The binder covers a surface of a Bacillota transposase formed by a long loop and the helices on either side of it. The design is an 84-residue minibinder that meets this surface with its first two helices and the loop after the second.

Target sequence: MNEIFIKSLYKTIVQDKELYRNQLDNSNIDKVTEEYLKQVLELYNDASQDKKDALVDFIELIMIDTISNMLGIIDGSSTLSGCDAESKLYLDGIDTDNELQDLFLEYVEEIDE

Starting binder sequence: SEERERSREFGKAAREQLKVFGKAIRALARKATPGQKAQVENLEKQLAHLNQLLKRPLTPEQRREVAALIEELAEEIERLARQQ

Co-folded model of the target and the binder:
């Protein structure tokens, strides 16, 4: 259960990096109302393909690190400032034993091989 | 490789220790006086820093550095616990 959960979590979220690539590739800058996004699109559209690929890889890194941080909070290896609650995740009523971050990081290392 | 396996084993052991620290820090936070709040936040930042370092495989030198930081954090947690 735990291994399926973390592998599915990775695939569901991290594989979405290509949605962000597609959004950047296909956005009409003239229809964007947010100034920061216009500046991002200007930077992206001027970039070489190698730099565009590097940006998408960086988005992927942020996704991976964010998932790992959340799993660490759930497992108890990280804390939330201002919230001292103890947390625990159950999948179908089964205790995940605070091992989700470890399993996730092992899976990431496996993929990076 | 043997080195990657050693880094993985170290990371797992270190994160087990961080779970112990997380529990201790949350207990300190529940009992913290207003004057102790900044010290609790400093412990939380040190734990977050250790979590960041453990996201990637570590060299032998980096493992020694992380081990030293873990011992230092343990001592600081004990010091604040004695004040409560």

Every structure and outcome here is computed, not measured in an experiment. Each variant is compared with the parent, the best design so far. Mutations are always in the binder.

What happens when R8T and R26M are made in the binder's first helix? R8 lies against target E106, while R26 forms a salt bridge with target E86 and hydrogen bonds to the backbone of G76 and S78. Predicted binding is far weaker, and the variant has no reliable placement on the target. Removing positive charge opposite acidic residues is a plausible cause, though either mutation could be responsible.

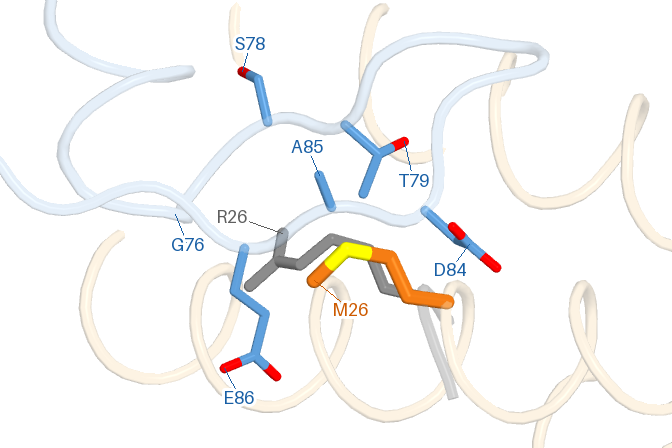
R26M near target G76, S78, D84 and E86, with the old side chain gray, the new one orange and target residues blue, as in all close-ups. Each close-up shows one of several predicted models, with close polar atoms joined by dashes; only those that persist from model to model count as bonds in the text.

How do E44Y and L47Y fare in the second helix? E44 hydrogen bonds to target S81, and L47 rests against S78. The variant scores far below the parent, and its position is uncertain. Two bulky rings may not fit this close to the target's loop.

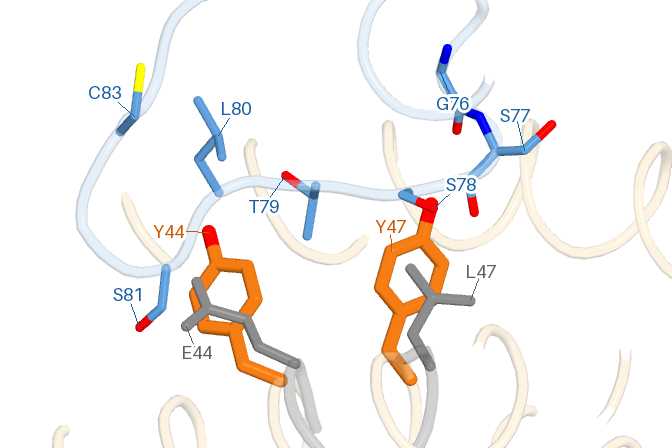
L47Y and E44Y beside target S78, T79 and S81.

What is the effect of A29V with K55E? A29, in the first helix, only grazes target D84; K55, in the binder's loop, contacts D65 and hydrogen bonds to N69. Predicted binding is weaker. V29 now rests on D84 and E55 on S68, but the bond to N69 is gone and the new negative charge sits near D65. Repulsion there probably outweighs the added contact.

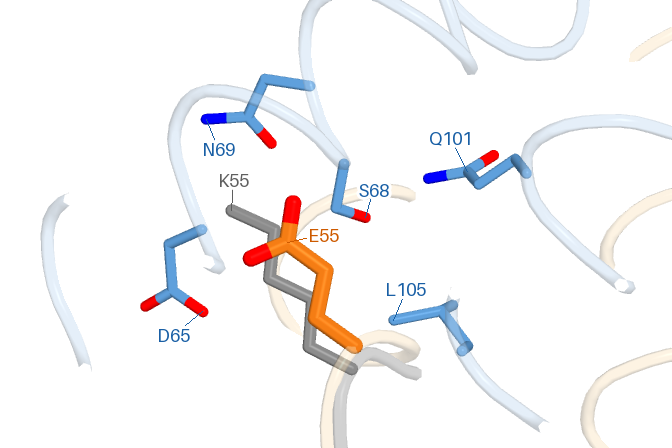
K55E with target D65, S68 and N69.

Where do K12R and E44H leave the design? K12, in the first helix, pairs with target E106, and E44 bonds to S81. This variant scores above the parent. R12 forms salt bridges with both D102 and E106, while H44 hydrogen bonds to T79 and stays against S81. Binder E41 takes up a bond to S81. Arginine's broad charged tip and the removal of an acid facing an acidic target could both help. Both mutations are carried forward.

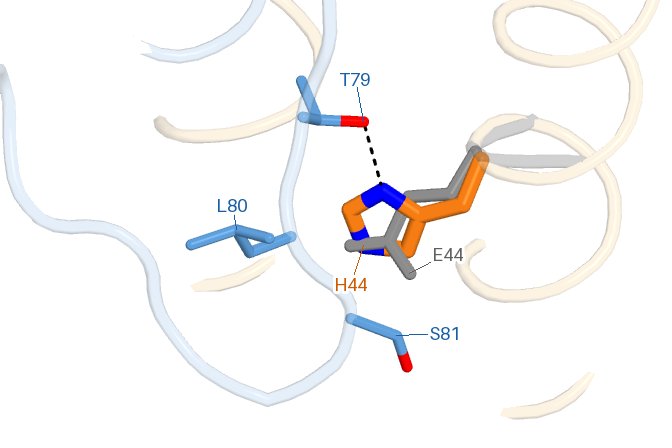
E44H with target T79, L80 and S81.

What follows from R8M and R15T in the first helix? In the new parent, R8 pairs with target E109, and R15 pairs with D102 while lying across Q101 and L105. Predicted binding is much weaker, with no dependable bound arrangement. Neither replacement can form a salt bridge, which likely matters along this acidic helix.

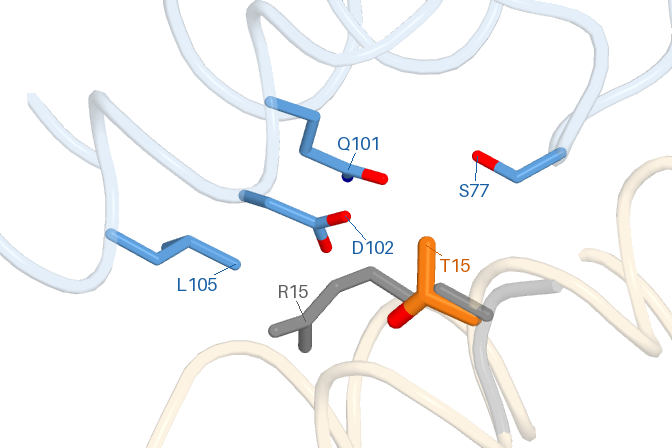
R15T overlaid on the parent's pose, with target S77, Q101, D102 and L105.

How does the second helix respond to N51H and Q52H? N51 hydrogen bonds to target S78 and the backbone of S77, whereas Q52 hardly reaches D65. The pair scores far below the parent and cannot be placed with confidence. A ring may be unable to reproduce the close bonds of asparagine's small amide, although the contribution of Q52H is unknown.

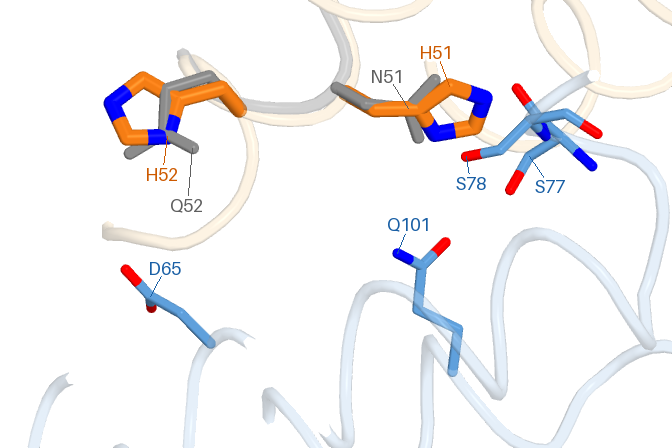
N51H and Q52H overlaid on the parent's pose, with target D65, S77, S78 and Q101.

What do R12Y and R26E do? R12 bridges target D102 and E106, and R26 lies against D84 and pairs with E86. Predicted binding becomes far weaker, and no trustworthy pose emerges. Tyrosine removes a positive charge from one acidic patch and glutamate brings a negative charge to another, so both are likely liabilities.

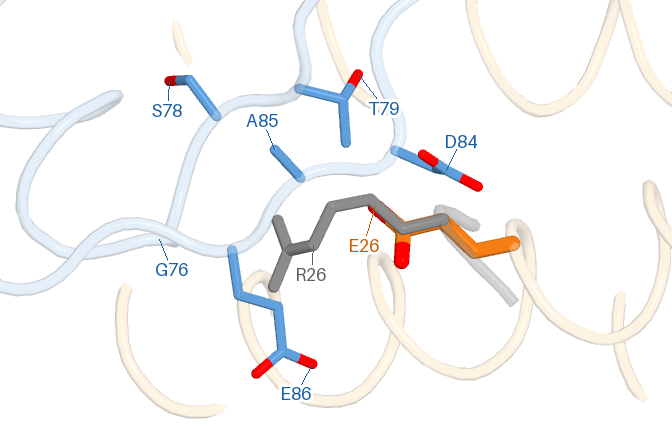
R26E with target T79, D84 and E86.

What about R4N and R30H, toward opposite ends of the first helix? R4 forms salt bridges with target E109 and E113; R30 does so with D84 and E86 and also bonds to the D84 backbone. The variant scores below the parent. N4 hydrogen bonds to E113 and H30 to D84, but the salt bridges vanish, as does the one from binder R26 to E86. Neutral hydrogen bonds seem an incomplete substitute for charge pairs here.

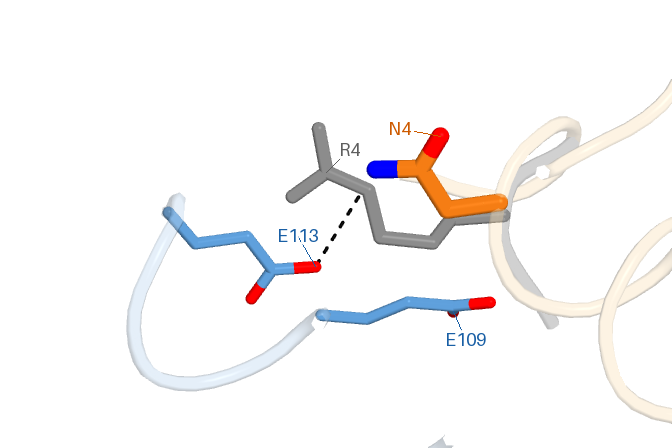
R4N with target E109 and E113.

How does L18F combined with K55N compare? L18, in the first helix, touches target S77, and K55 contacts D65 and bonds to N69. Predicted binding is stronger. F18 still rests on S77, while N55 bonds to both S68 and N69. Nearby, binder N51 gains a bond to Q101 and Q52 one to D65. The short amide may let this polar region settle closer, though the larger ring at 18 could also contribute. Both mutations join the parent.

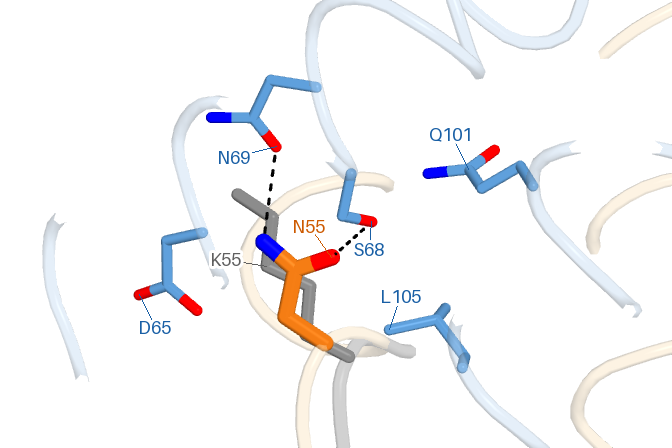
K55N with target D65, S68 and N69.

What comes of G11Q and R26K in the first helix? G11 has no lasting contact with the target, and R26 now simply lies against D84 and E86. The result scores above the parent. K26 forms a salt bridge with E86, bonds to the backbone of A85 and touches T79 as well, while Q11 only brushes E109. Lysine's compact tip may fit the loop more closely, and replacing glycine may steady the helix. This variant becomes the parent.

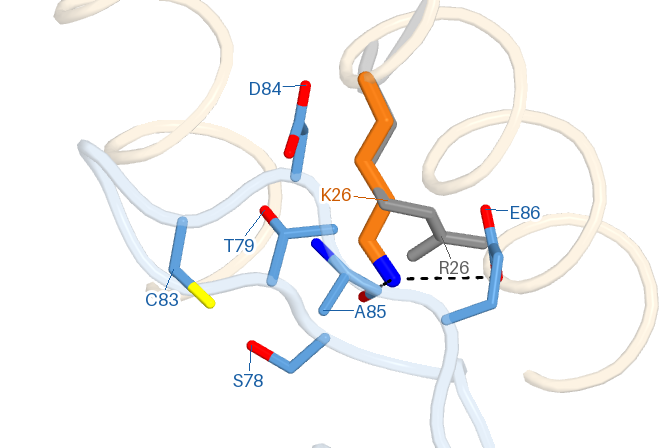
R26K with target T79, D84, A85 and E86.

How do R15Y and N55Q affect the interface? R15 pairs with target D102 and touches S77 and Q101; N55 bonds to S68 and N69. The variant falls far below the parent, with its placement unresolved. Tyrosine cannot keep the D102 salt bridge, and the longer glutamine may overshoot asparagine's partners.

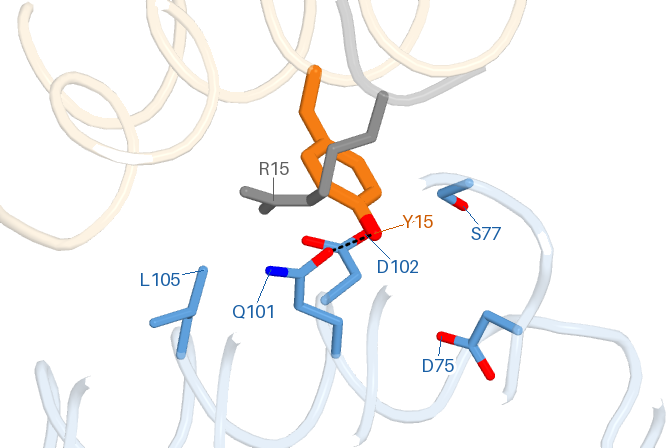
R15Y with target S77, Q101 and D102.

What if R15E is paired with L47M? R15 holds its salt bridge to target D102, and L47 sits against S78 and T79. Predicted binding is much weaker, and the complex has no reliable geometry. A glutamate facing D102 would turn attraction into repulsion, which may hide any effect of the methionine.

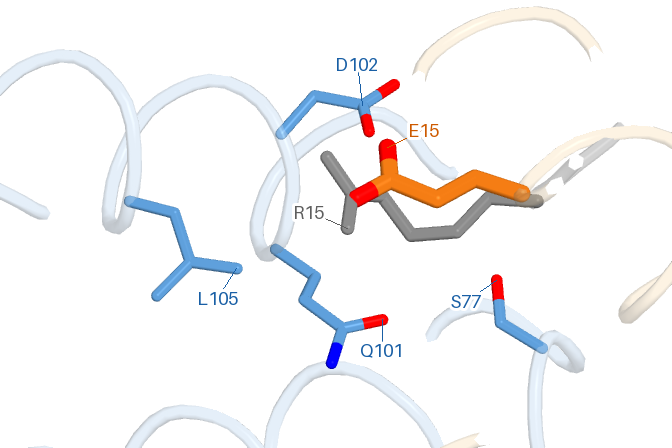
R15E overlaid on the parent's pose, with target S77, Q101 and D102.

What happens with R15L and K26L? R15 pairs with target D102, while K26 pairs with E86 and bonds to the A85 backbone. This variant scores far below the parent and finds no convincing position. Leucine offers a hydrocarbon surface but neither charge nor hydrogen bonds, which these sites appear to need.

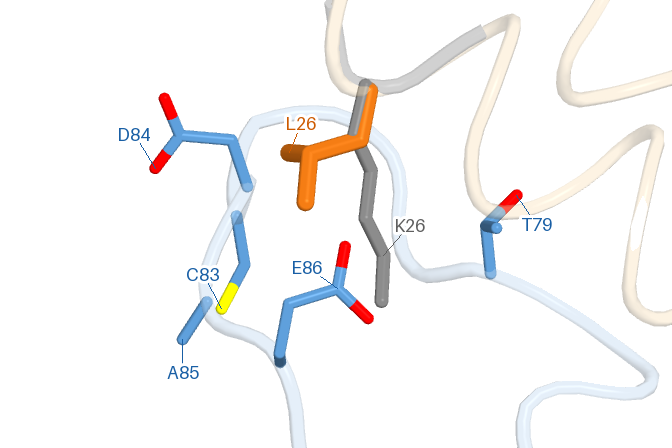
K26L overlaid on the parent's pose, with target T79, D84, A85 and E86.

How does the design fare with K26R and R56Y? K26 contacts target T79, D84, A85 and E86; R56, in the binder's loop, touches L61 and pairs with D65. Predicted binding is far weaker. R26 keeps the E86 salt bridge but loses T79 and A85. Y56 touches L61 and hydrogen bonds to D65, and binder N55 loses contact with D65. A looser fit at 26 and a lost charge pair at 56 probably both count.

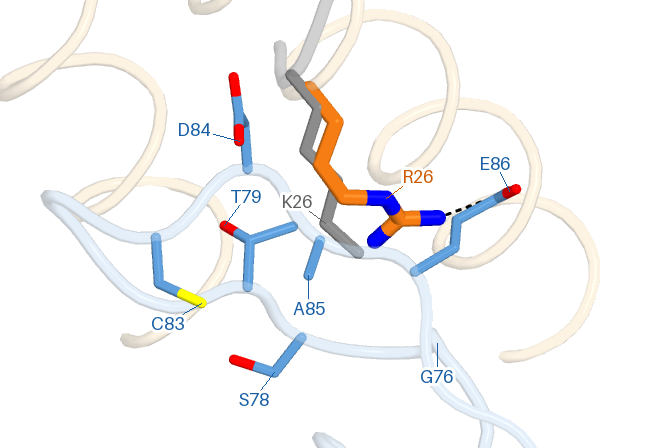
K26R with target T79, D84, A85 and E86.

What is the effect of N51M and L54F in the second helix? N51 bonds to target Q101 and the backbone of S77, and L54 only skims L105. The variant scores far below the parent. M51 touches N69, G72, S77, S78 and Q101 but makes no hydrogen bonds, and F54 gets no firmer hold on L105. Binder R12 also loses its salt bridge to D102. Broader nonpolar contact apparently does not make up for the lost polar bonds.

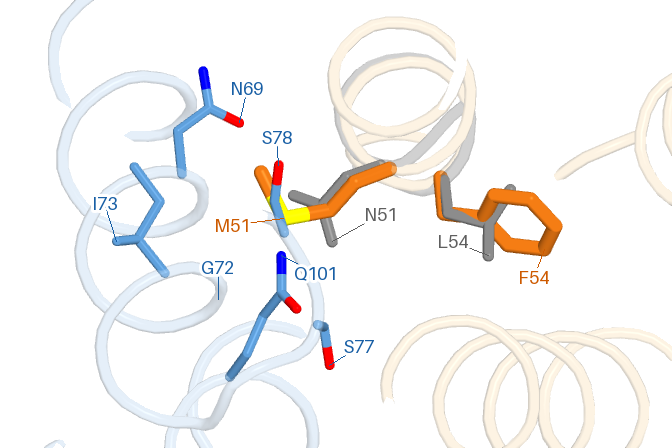
N51M and L54F with target N69, G72, S77, S78 and Q101.

Where do E41Y and N55H lead? E41, in the second helix, hydrogen bonds to target S81, and N55 to S68 and N69. Predicted binding is weaker. Y41 touches S81 without bonding to it. H55 bonds to D65, S68 and N69 and reaches L105, so its own contacts do not explain the decline. However, binder N51 loses its bond to Q101 and Q52 its bond to N69, suggesting that the ring may displace its neighbors.

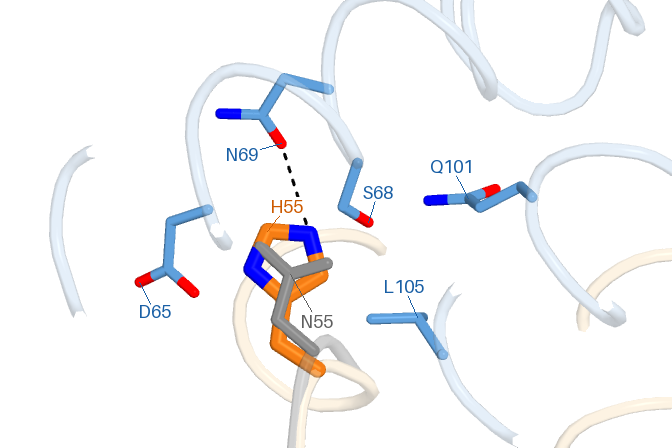
N55H with target D65, S68, N69 and L105.

What do R15I and E41Q bring? R15 pairs with target D102, and E41 bonds to S81. The score lands far below the parent's, and the binder's position is uncertain. Glutamine could in principle still bond to serine, so the loss of R15 is the likelier cause, in line with the other variants that replace it.

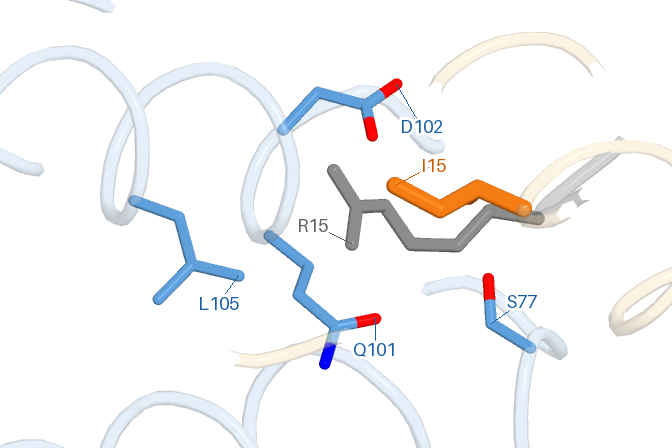
R15I overlaid on the parent's pose, with target S77, Q101 and D102.

How do K26R and H44E, both returns to starting residues, compare with the parent? K26 reaches target T79, D84, A85 and E86, while H44 bonds to T79 and touches L80 and S81. Predicted binding is weaker. R26 again loses T79 and A85. E44 bonds to T79 through its backbone but leaves L80 and S81, and binder E41 and Q52 lose hydrogen bonds. Lysine and histidine together seem to fit the target's loop more fully.

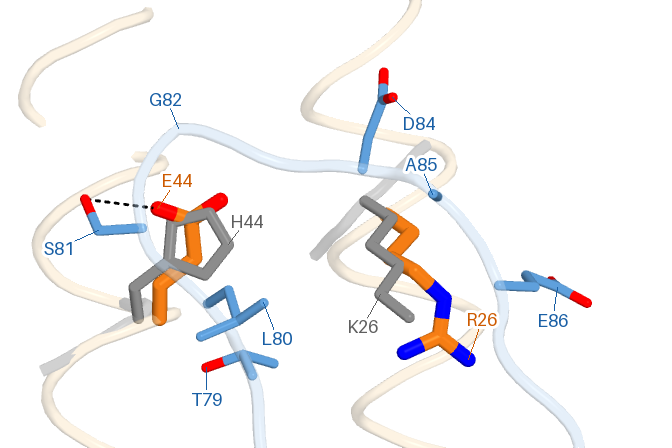
K26R and H44E with target T79, L80, S81, D84, A85 and E86.

The best design overall carries G11Q, K12R, L18F, R26K, E44H and K55N. Its predicted binding is far stronger than that of the starting design, and its interface is modelled with confidence.

Final binder sequence: SEERERSREFQRAAREQFKVFGKAIKALARKATPGQKAQVENLHKQLAHLNQLLNRPLTPEQRREVAALIEELAEEIERLARQQ

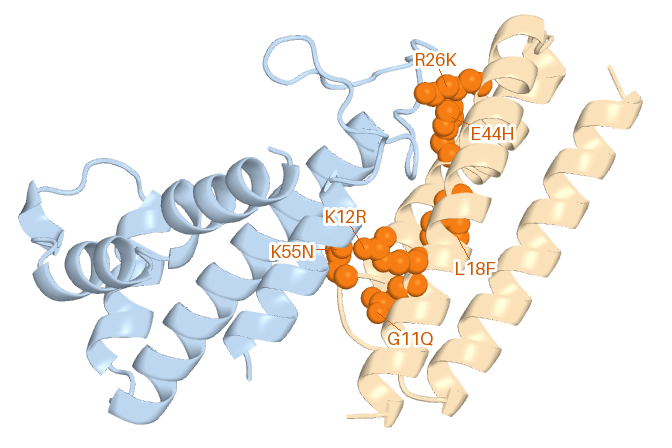
The final complex, with the target pale blue, the binder pale orange and side chains that differ from the start as orange spheres.

The predictions favor a line of positive charges along the binder's first helix. R4, R8, R12 and R15 meet the target's E113, E109, E106 and D102, while K23, K26 and R30 meet E86 and D84. R56 adds a salt bridge to D65 from the binder's loop. Every variant replacing R15 scores far lower, and position 26 appears to suit lysine best. Since all mutations came in pairs, these preferences for single positions remain inferences.

Between the acidic patches, the predictions favor polar side chains of the right size: N51 for target S77 and Q101, Q52 and N55 for the D65, S68 and N69 region, and H44 and E41 for T79 and S81. F18 and L47 supply nonpolar contact with the target's loop. They disfavor acids at binder positions 15, 26 and 55, neutral replacements for the salt-bridging residues, and bulkier groups at 47, 51 or 55, even where these touch more of the target.